# Substitutions in a nanobody against an Olsenella ABC transporter protein

The target is an ABC transporter domain-containing protein from Olsenella.

Target sequence: MQDSFITAEGLSQQSPRIQSYRDVNLKLAKGQAHAICAEDRSGKTELLLTLAGRMLPTSGTLRVGGIDVGGLRSLARVRRFASLGFFENVNDVERVLKVSVITSAELGLAGKRSNAMATDAFLESCGLLDTADTRIEALDRYTFDWLGIALGMAHDPKLLVVDDIESSLTEHQSLKLARKLKDLARSTGVTVACGVNDYDIAVSFDSVNCISDEARAQEAAWGRKHAEEVA

Starting nanobody, numbered sequentially along the chain: QVQLQESGGGLVQAGGSLRLSCAASGSNISNIIMGWYRQAPGKQRELVAHSSGGGVTDYADSVKGRFTISRDNAKNTVYLQMNSLKPEDTAVYYCNALEYRGLRDSLSYWGQGTQVTVSS

Co-folded model of the target and the binder:
């Protein structure tokens, strides 16, 4: 029996103020990269933030890393081990900063050495040393997204949540980033939950978790297509 | 809340030196990205230098090799040593504290500014 890191049953965020995800059921295995598949405006971002201890559901049950999520104390406990990549309109970054300066700051927040040597070593370990002297505003989108993931990993999290990786990326770039997330989970043991719109990209992850009717329709269509190919 | 007070500006001849100071209060700067910006008449405010809490620095190309940002965490103070000054360096210099909060919105605080005038 595979250990689940995240279990959700009937999980919803539905209130007079917020209409987002509804009736979500998840079993996410520890140390794997999981796709959360749904279209834009489906509550996918809110679900990811909920899993990472930044929001409460309105109903259903949620357990993350052995913690039953039910109130502010449980959220704080999840936040101790759950990191985010860049989430548009949630955790913006000052664009005039040089990659090395923001990386040094993130290492400092993580309680690690944050001098130039430690900063360069961190960037080298994630393949970003060539960007150290580049200002964030000058990064291409793929490199920007990977930087956000790398900065999240500076905290040695047990859970990393990553917003929609397809935004402003080609299919090739999205698949490349998905592979990097899988490799990250394998090499570090971190559990990853990543938002994905396109089911063809979602299948490159260790699991696919469709949370909307549109995503389930994509899944069914994909299954029919690939059943024909096998036959 | 961070409060910032700059000092050390003044009139200096081209080729001269000045040292600006920025005293911070209300928070410990050891984990804050500190910076210097400047604004000449009729121009937009521009970056001069940044320093992370860990001492990683960045400089505008126009000041590299001439200006040095440094900090004294015990005095909660950041400095800008300006050498080989040129008339083009004439501006109001502002201290900035960027309270970095990880992958969240940072809070930015500004000093009132100190005038540097470089005569030809």

All structures and binding effects described here are computed predictions, not measurements.

## G54F

What happens when a glycine in the binder's CDR2 loop becomes phenylalanine?

Result: Predicted affinity falls sharply, and glycine stays. G54 only grazes target S104, S114 and N115, whereas the ring rests against target A105, G108 and S114. The added contact does not explain the loss, though a rigid aromatic group may be hard to accommodate here.

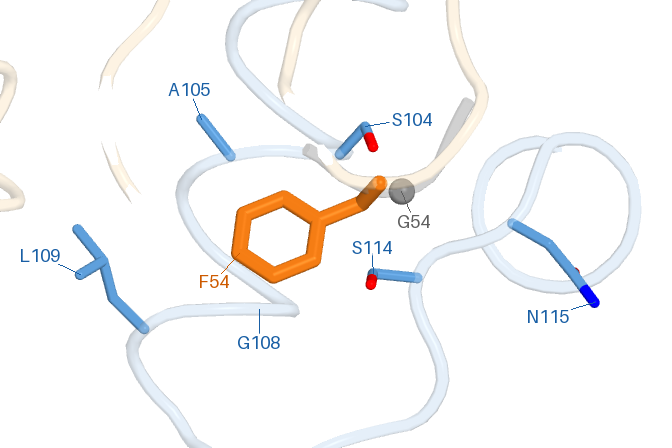
G54F, with the old side chain in gray, the new one in orange and target residues, including A105, G108 and S114, in blue. Here and below, any dashes link polar atoms that lie close in one sampled model; the discussion ignores those that don't recur across predictions.

## R104Y

How does tyrosine compare with arginine at this CDR3 position?

Result: The variant ranks better and becomes the best design so far. Arginine sits near another positive charge, target R79, while tyrosine lies against target L84 and V90. The gain probably comes from trading repulsion for hydrophobic contact.

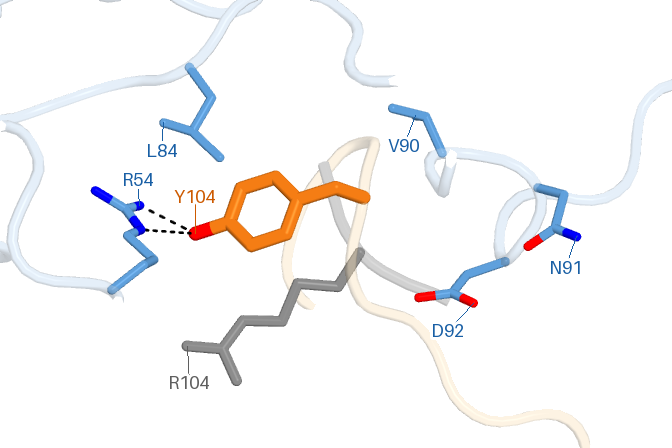
R104Y beside target L84, V90, N91 and D92.

## I33W/S106K

What if CDR1 gains a tryptophan and CDR3 a lysine?

Result: The pair is expected to reduce affinity greatly and is dropped. Binder I33 nestles against target L97, V101 and A105, and binder S106 hydrogen-bonds to the backbone of target D92. With both replaced, the nanobody cannot be placed reliably on the target. Either substitution could be responsible.

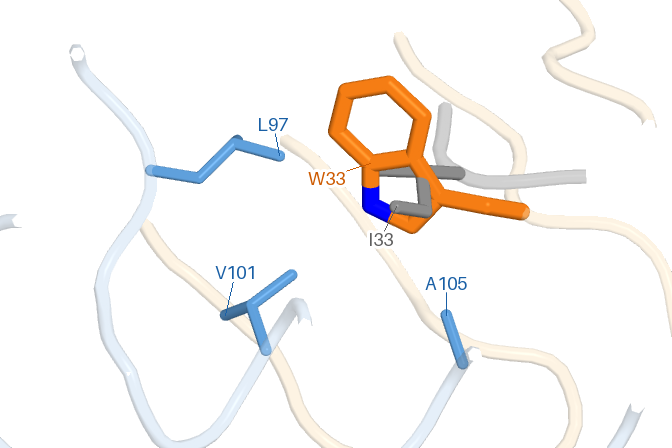
I33W with target L97, V101 and A105.

## V56L/R101Q

How does the binder fare with leucine for valine in CDR2 and glutamine for arginine in CDR3?

Result: It ranks far worse, so neither substitution is kept. L56 gives up valine's contact with target V101 and reaches target N115 and T119 instead. Binder residue 101 only brushes target L109 in either form. The altered fit at position 56 is a plausible cause, but it is not tested alone.

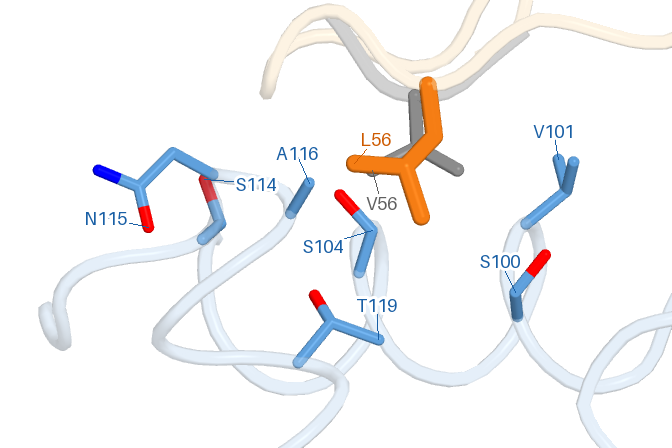
V56L among target S100, V101, S104, N115, A116 and T119.

## I33L/S52A

What follows from moving a side-chain branch in CDR1 and removing a hydroxyl in CDR2?

Result: Predicted affinity falls steeply, and both substitutions are discarded. L33 still touches target L97 and V101 but misses A105, while A52 cannot make serine's hydrogen bond to target S104. Both losses may contribute.

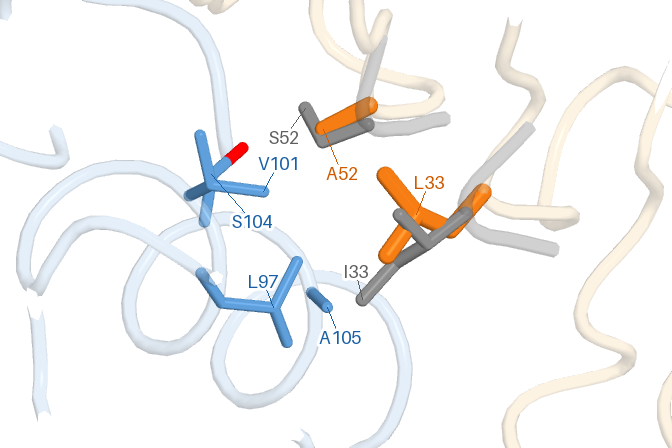
I33L/S52A facing target L97, V101, S104 and A105.

## S52Y

What if the same CDR2 serine becomes tyrosine, with nothing else changed?

Result: The variant ranks about the same, and serine stays. The hydrogen bond to target S104 gives way to ring contacts with target L97 and V101. The nanobody shifts, gaining contact with target V93 and E88 while its I33 leaves target V101 and A105. Gains and losses appear to cancel.

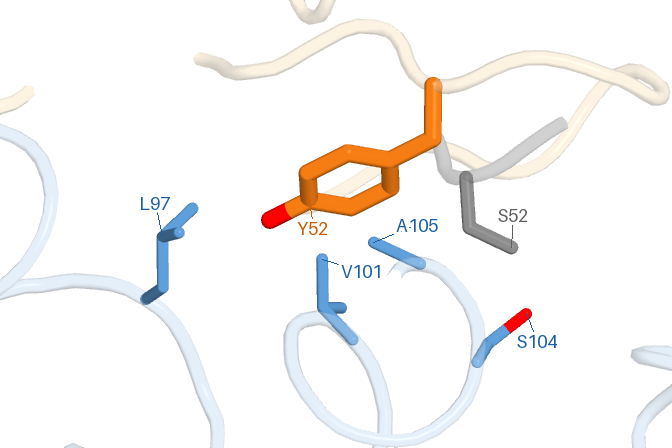
S52Y near target L97, V101, S104 and A105.

## I33F

How does an aromatic ring compare with isoleucine in CDR1?

Result: Phenylalanine is expected to reduce affinity substantially and is rejected. Where isoleucine fits against target L97, V101 and A105, this variant has no dependable bound arrangement. Both residues are hydrophobic, which suggests that shape matters here.

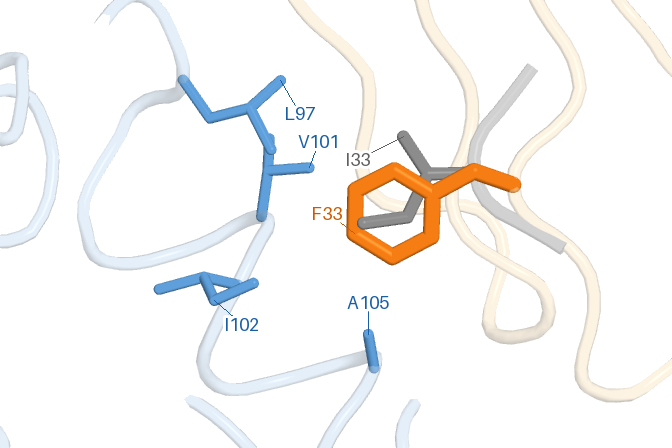
I33F with target L97, V101, I102 and A105.

## T57I

What does replacing a CDR2 threonine with nonpolar isoleucine do?

Result: Predicted affinity is essentially unchanged, and threonine remains. T57 makes only glancing contact with target V101, and I57 makes none that persists, so this side chain probably contributes little.

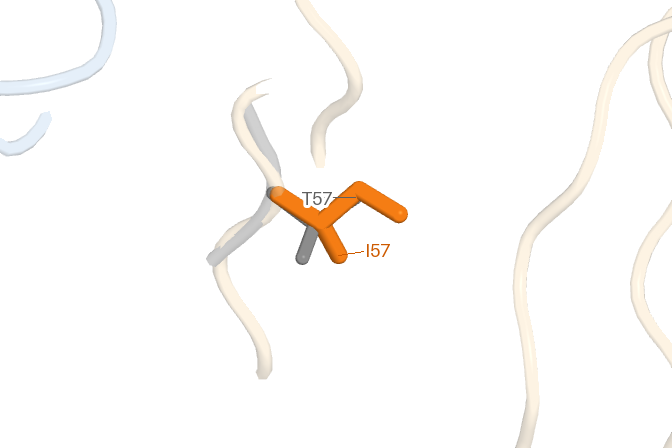
T57I, with no target residue close enough to be drawn.

## I33E

What happens when CDR1 position 33 carries a negative charge?

Result: The variant ranks far worse than the best design so far. Glutamate keeps contact with target A105 but loses L97 and V101. A carboxylate prefers water or polar partners, so it likely suits this nonpolar patch poorly. Isoleucine stays.

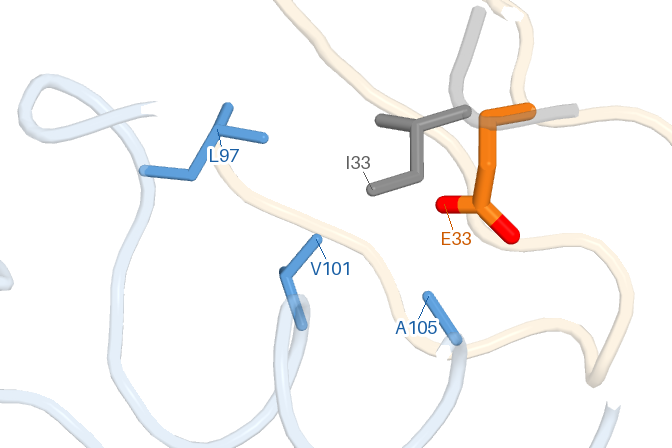
I33E beside target L97, V101 and A105.

## I33L/L103I

Does it matter if a CDR1 isoleucine and a CDR3 leucine exchange identities?

Result: Predicted affinity falls, and the pair is dropped. L33 again misses target A105. I103 keeps leucine's contacts with target F86 and L151, trades G148 for G85, and forms a backbone hydrogen bond to target N91. Both variants containing I33L lose ground, which casts suspicion on it, although neither isolates it.

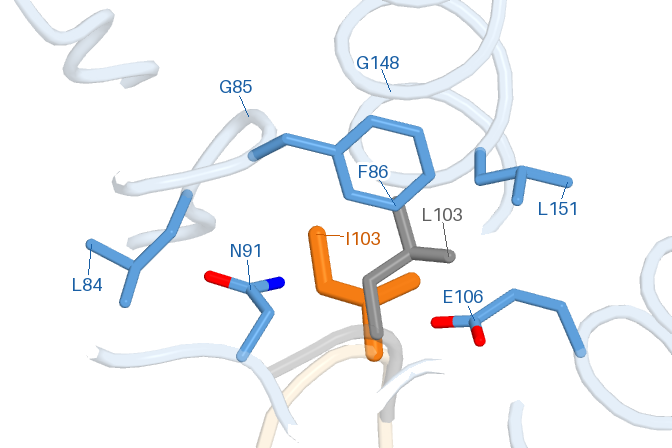
L103I among target G85, F86, N91, G148 and L151.

## G54R

How does a long, charged arginine fare in place of glycine at CDR2 position 54?

Result: It ranks about level, so glycine is retained. Arginine turns a faint contact with target S114 into a hydrogen bond, and the binder's framework picks up contact with target V93. Meanwhile, binder I33 loses target A105, and binder S52 loses its bond to target S104. Since arginine is tolerated, size alone is unlikely to explain the phenylalanine outcome.

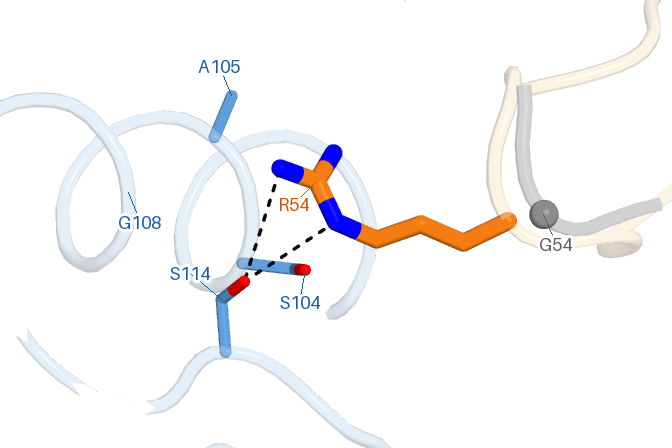
G54R near target S104, A105, G108 and S114, with the old binder laid onto the new pose.

## L103E

What if leucine in CDR3 gives way to a charged glutamate?

Result: Predicted affinity rises, and L103E joins R104Y in the best design so far. Leucine lies against target F86, G148 and L151, whereas glutamate finds no lasting partner on the target. The contacts do not explain this gain.

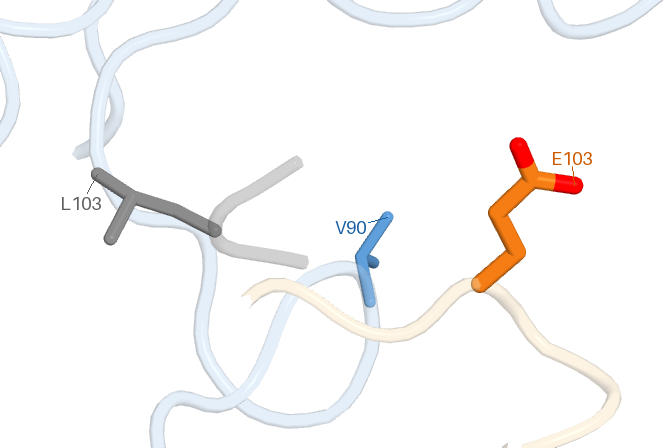
L103E with target V90, the old binder superimposed on the new pose.

## G102R/D105S

How does CDR3 respond when its glycine becomes arginine and its aspartate becomes serine?

Result: The pair is expected to enhance affinity, and both are carried forward. Neither old residue holds a stable contact. R102 forms a salt bridge with target E106, touches target L151 and hydrogen-bonds to the backbone of target L84, while its own backbone bonds to target N91. S105 sits against target D92 and hydrogen-bonds to the backbones of target V90 and D92. Removing a negative charge may ease the approach to acidic D92, but the credit cannot be divided between the substitutions.

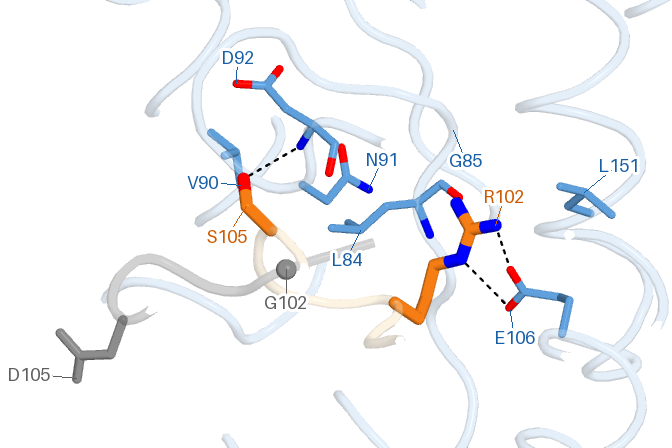
G102R/D105S with target L84, V90, N91, D92, E106 and L151, the old binder overlaid on the new pose.

## R102L

How does leucine compare with the newly introduced arginine?

Result: The variant ranks worse, and arginine stays. L102 touches target F86, E106 and L151 and keeps the backbone bond to target N91. It cannot form the salt bridge to E106 or the bond to target L84, and binder S105 also loses its bond to target D92. Nonpolar contact seems not to make up for these polar interactions.

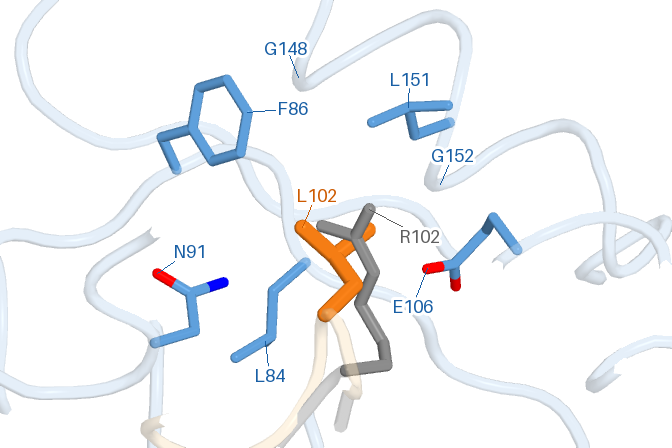
R102L among target L84, F86, N91, E106 and L151.

## Y100H

What happens when tyrosine at CDR3 position 100 becomes the smaller histidine?

Result: Predicted affinity holds about steady, and tyrosine is kept. Both rings contact target I102, A105, E106 and L109 and hydrogen-bond to E106. Binder R102 rearranges, exchanging its bonds to target L84, N91 and E106 for bonds to target A82 and S83, close to the positive target R54. Its salt bridge may therefore be replaceable.

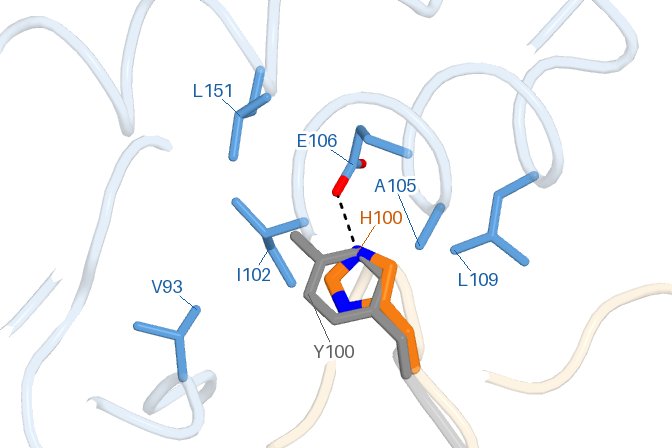
Y100H against target I102, A105, E106 and L109.

## The resulting design

The best design overall carries G102R/L103E/R104Y/D105S, all in CDR3. It ranks far better than the starting nanobody, and its interface is predicted with confidence. In this design, binder E103 does have a partner, forming a salt bridge with target R54.

Final sequence: QVQLQESGGGLVQAGGSLRLSCAASGSNISNIIMGWYRQAPGKQRELVAHSSGGGVTDYADSVKGRFTISRDNAKNTVYLQMNSLKPEDTAVYYCNALEYRREYSSLSYWGQGTQVTVSS

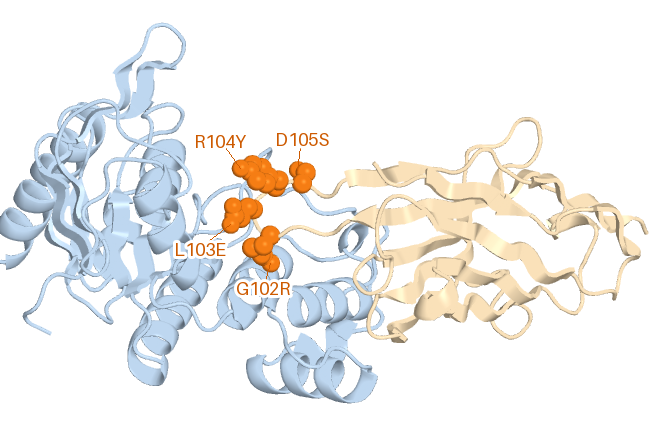
The whole final complex, with the target in pale blue, the binder in pale orange and the side chains that differ from the start as orange spheres.

## What this target wants from a binder

The predictions favor compact, branched hydrophobic side chains against the target helix around V101 and A105: isoleucine at binder position 33 and, less certainly, valine at 56. Binder position 100 accepts either tyrosine or histidine, rings that can hydrogen-bond to target E106. Binder H50 and L98 cover target L97, and binder D58 pairs with target K98 and R135, although no variant tests these three.

In CDR3, the favored combination is arginine at 102 and serine at 105 for hydrogen bonds to the target backbone, glutamate at 103 near target R54, and uncharged, aromatic tyrosine at 104. Binder positions 52, 54 and 57 each tolerate a substitution without a predicted gain.

The predictions argue against a bulky ring or a negative charge at binder position 33, phenylalanine at 54, leucine in place of arginine at 102, and a positive charge at 104 near target R79.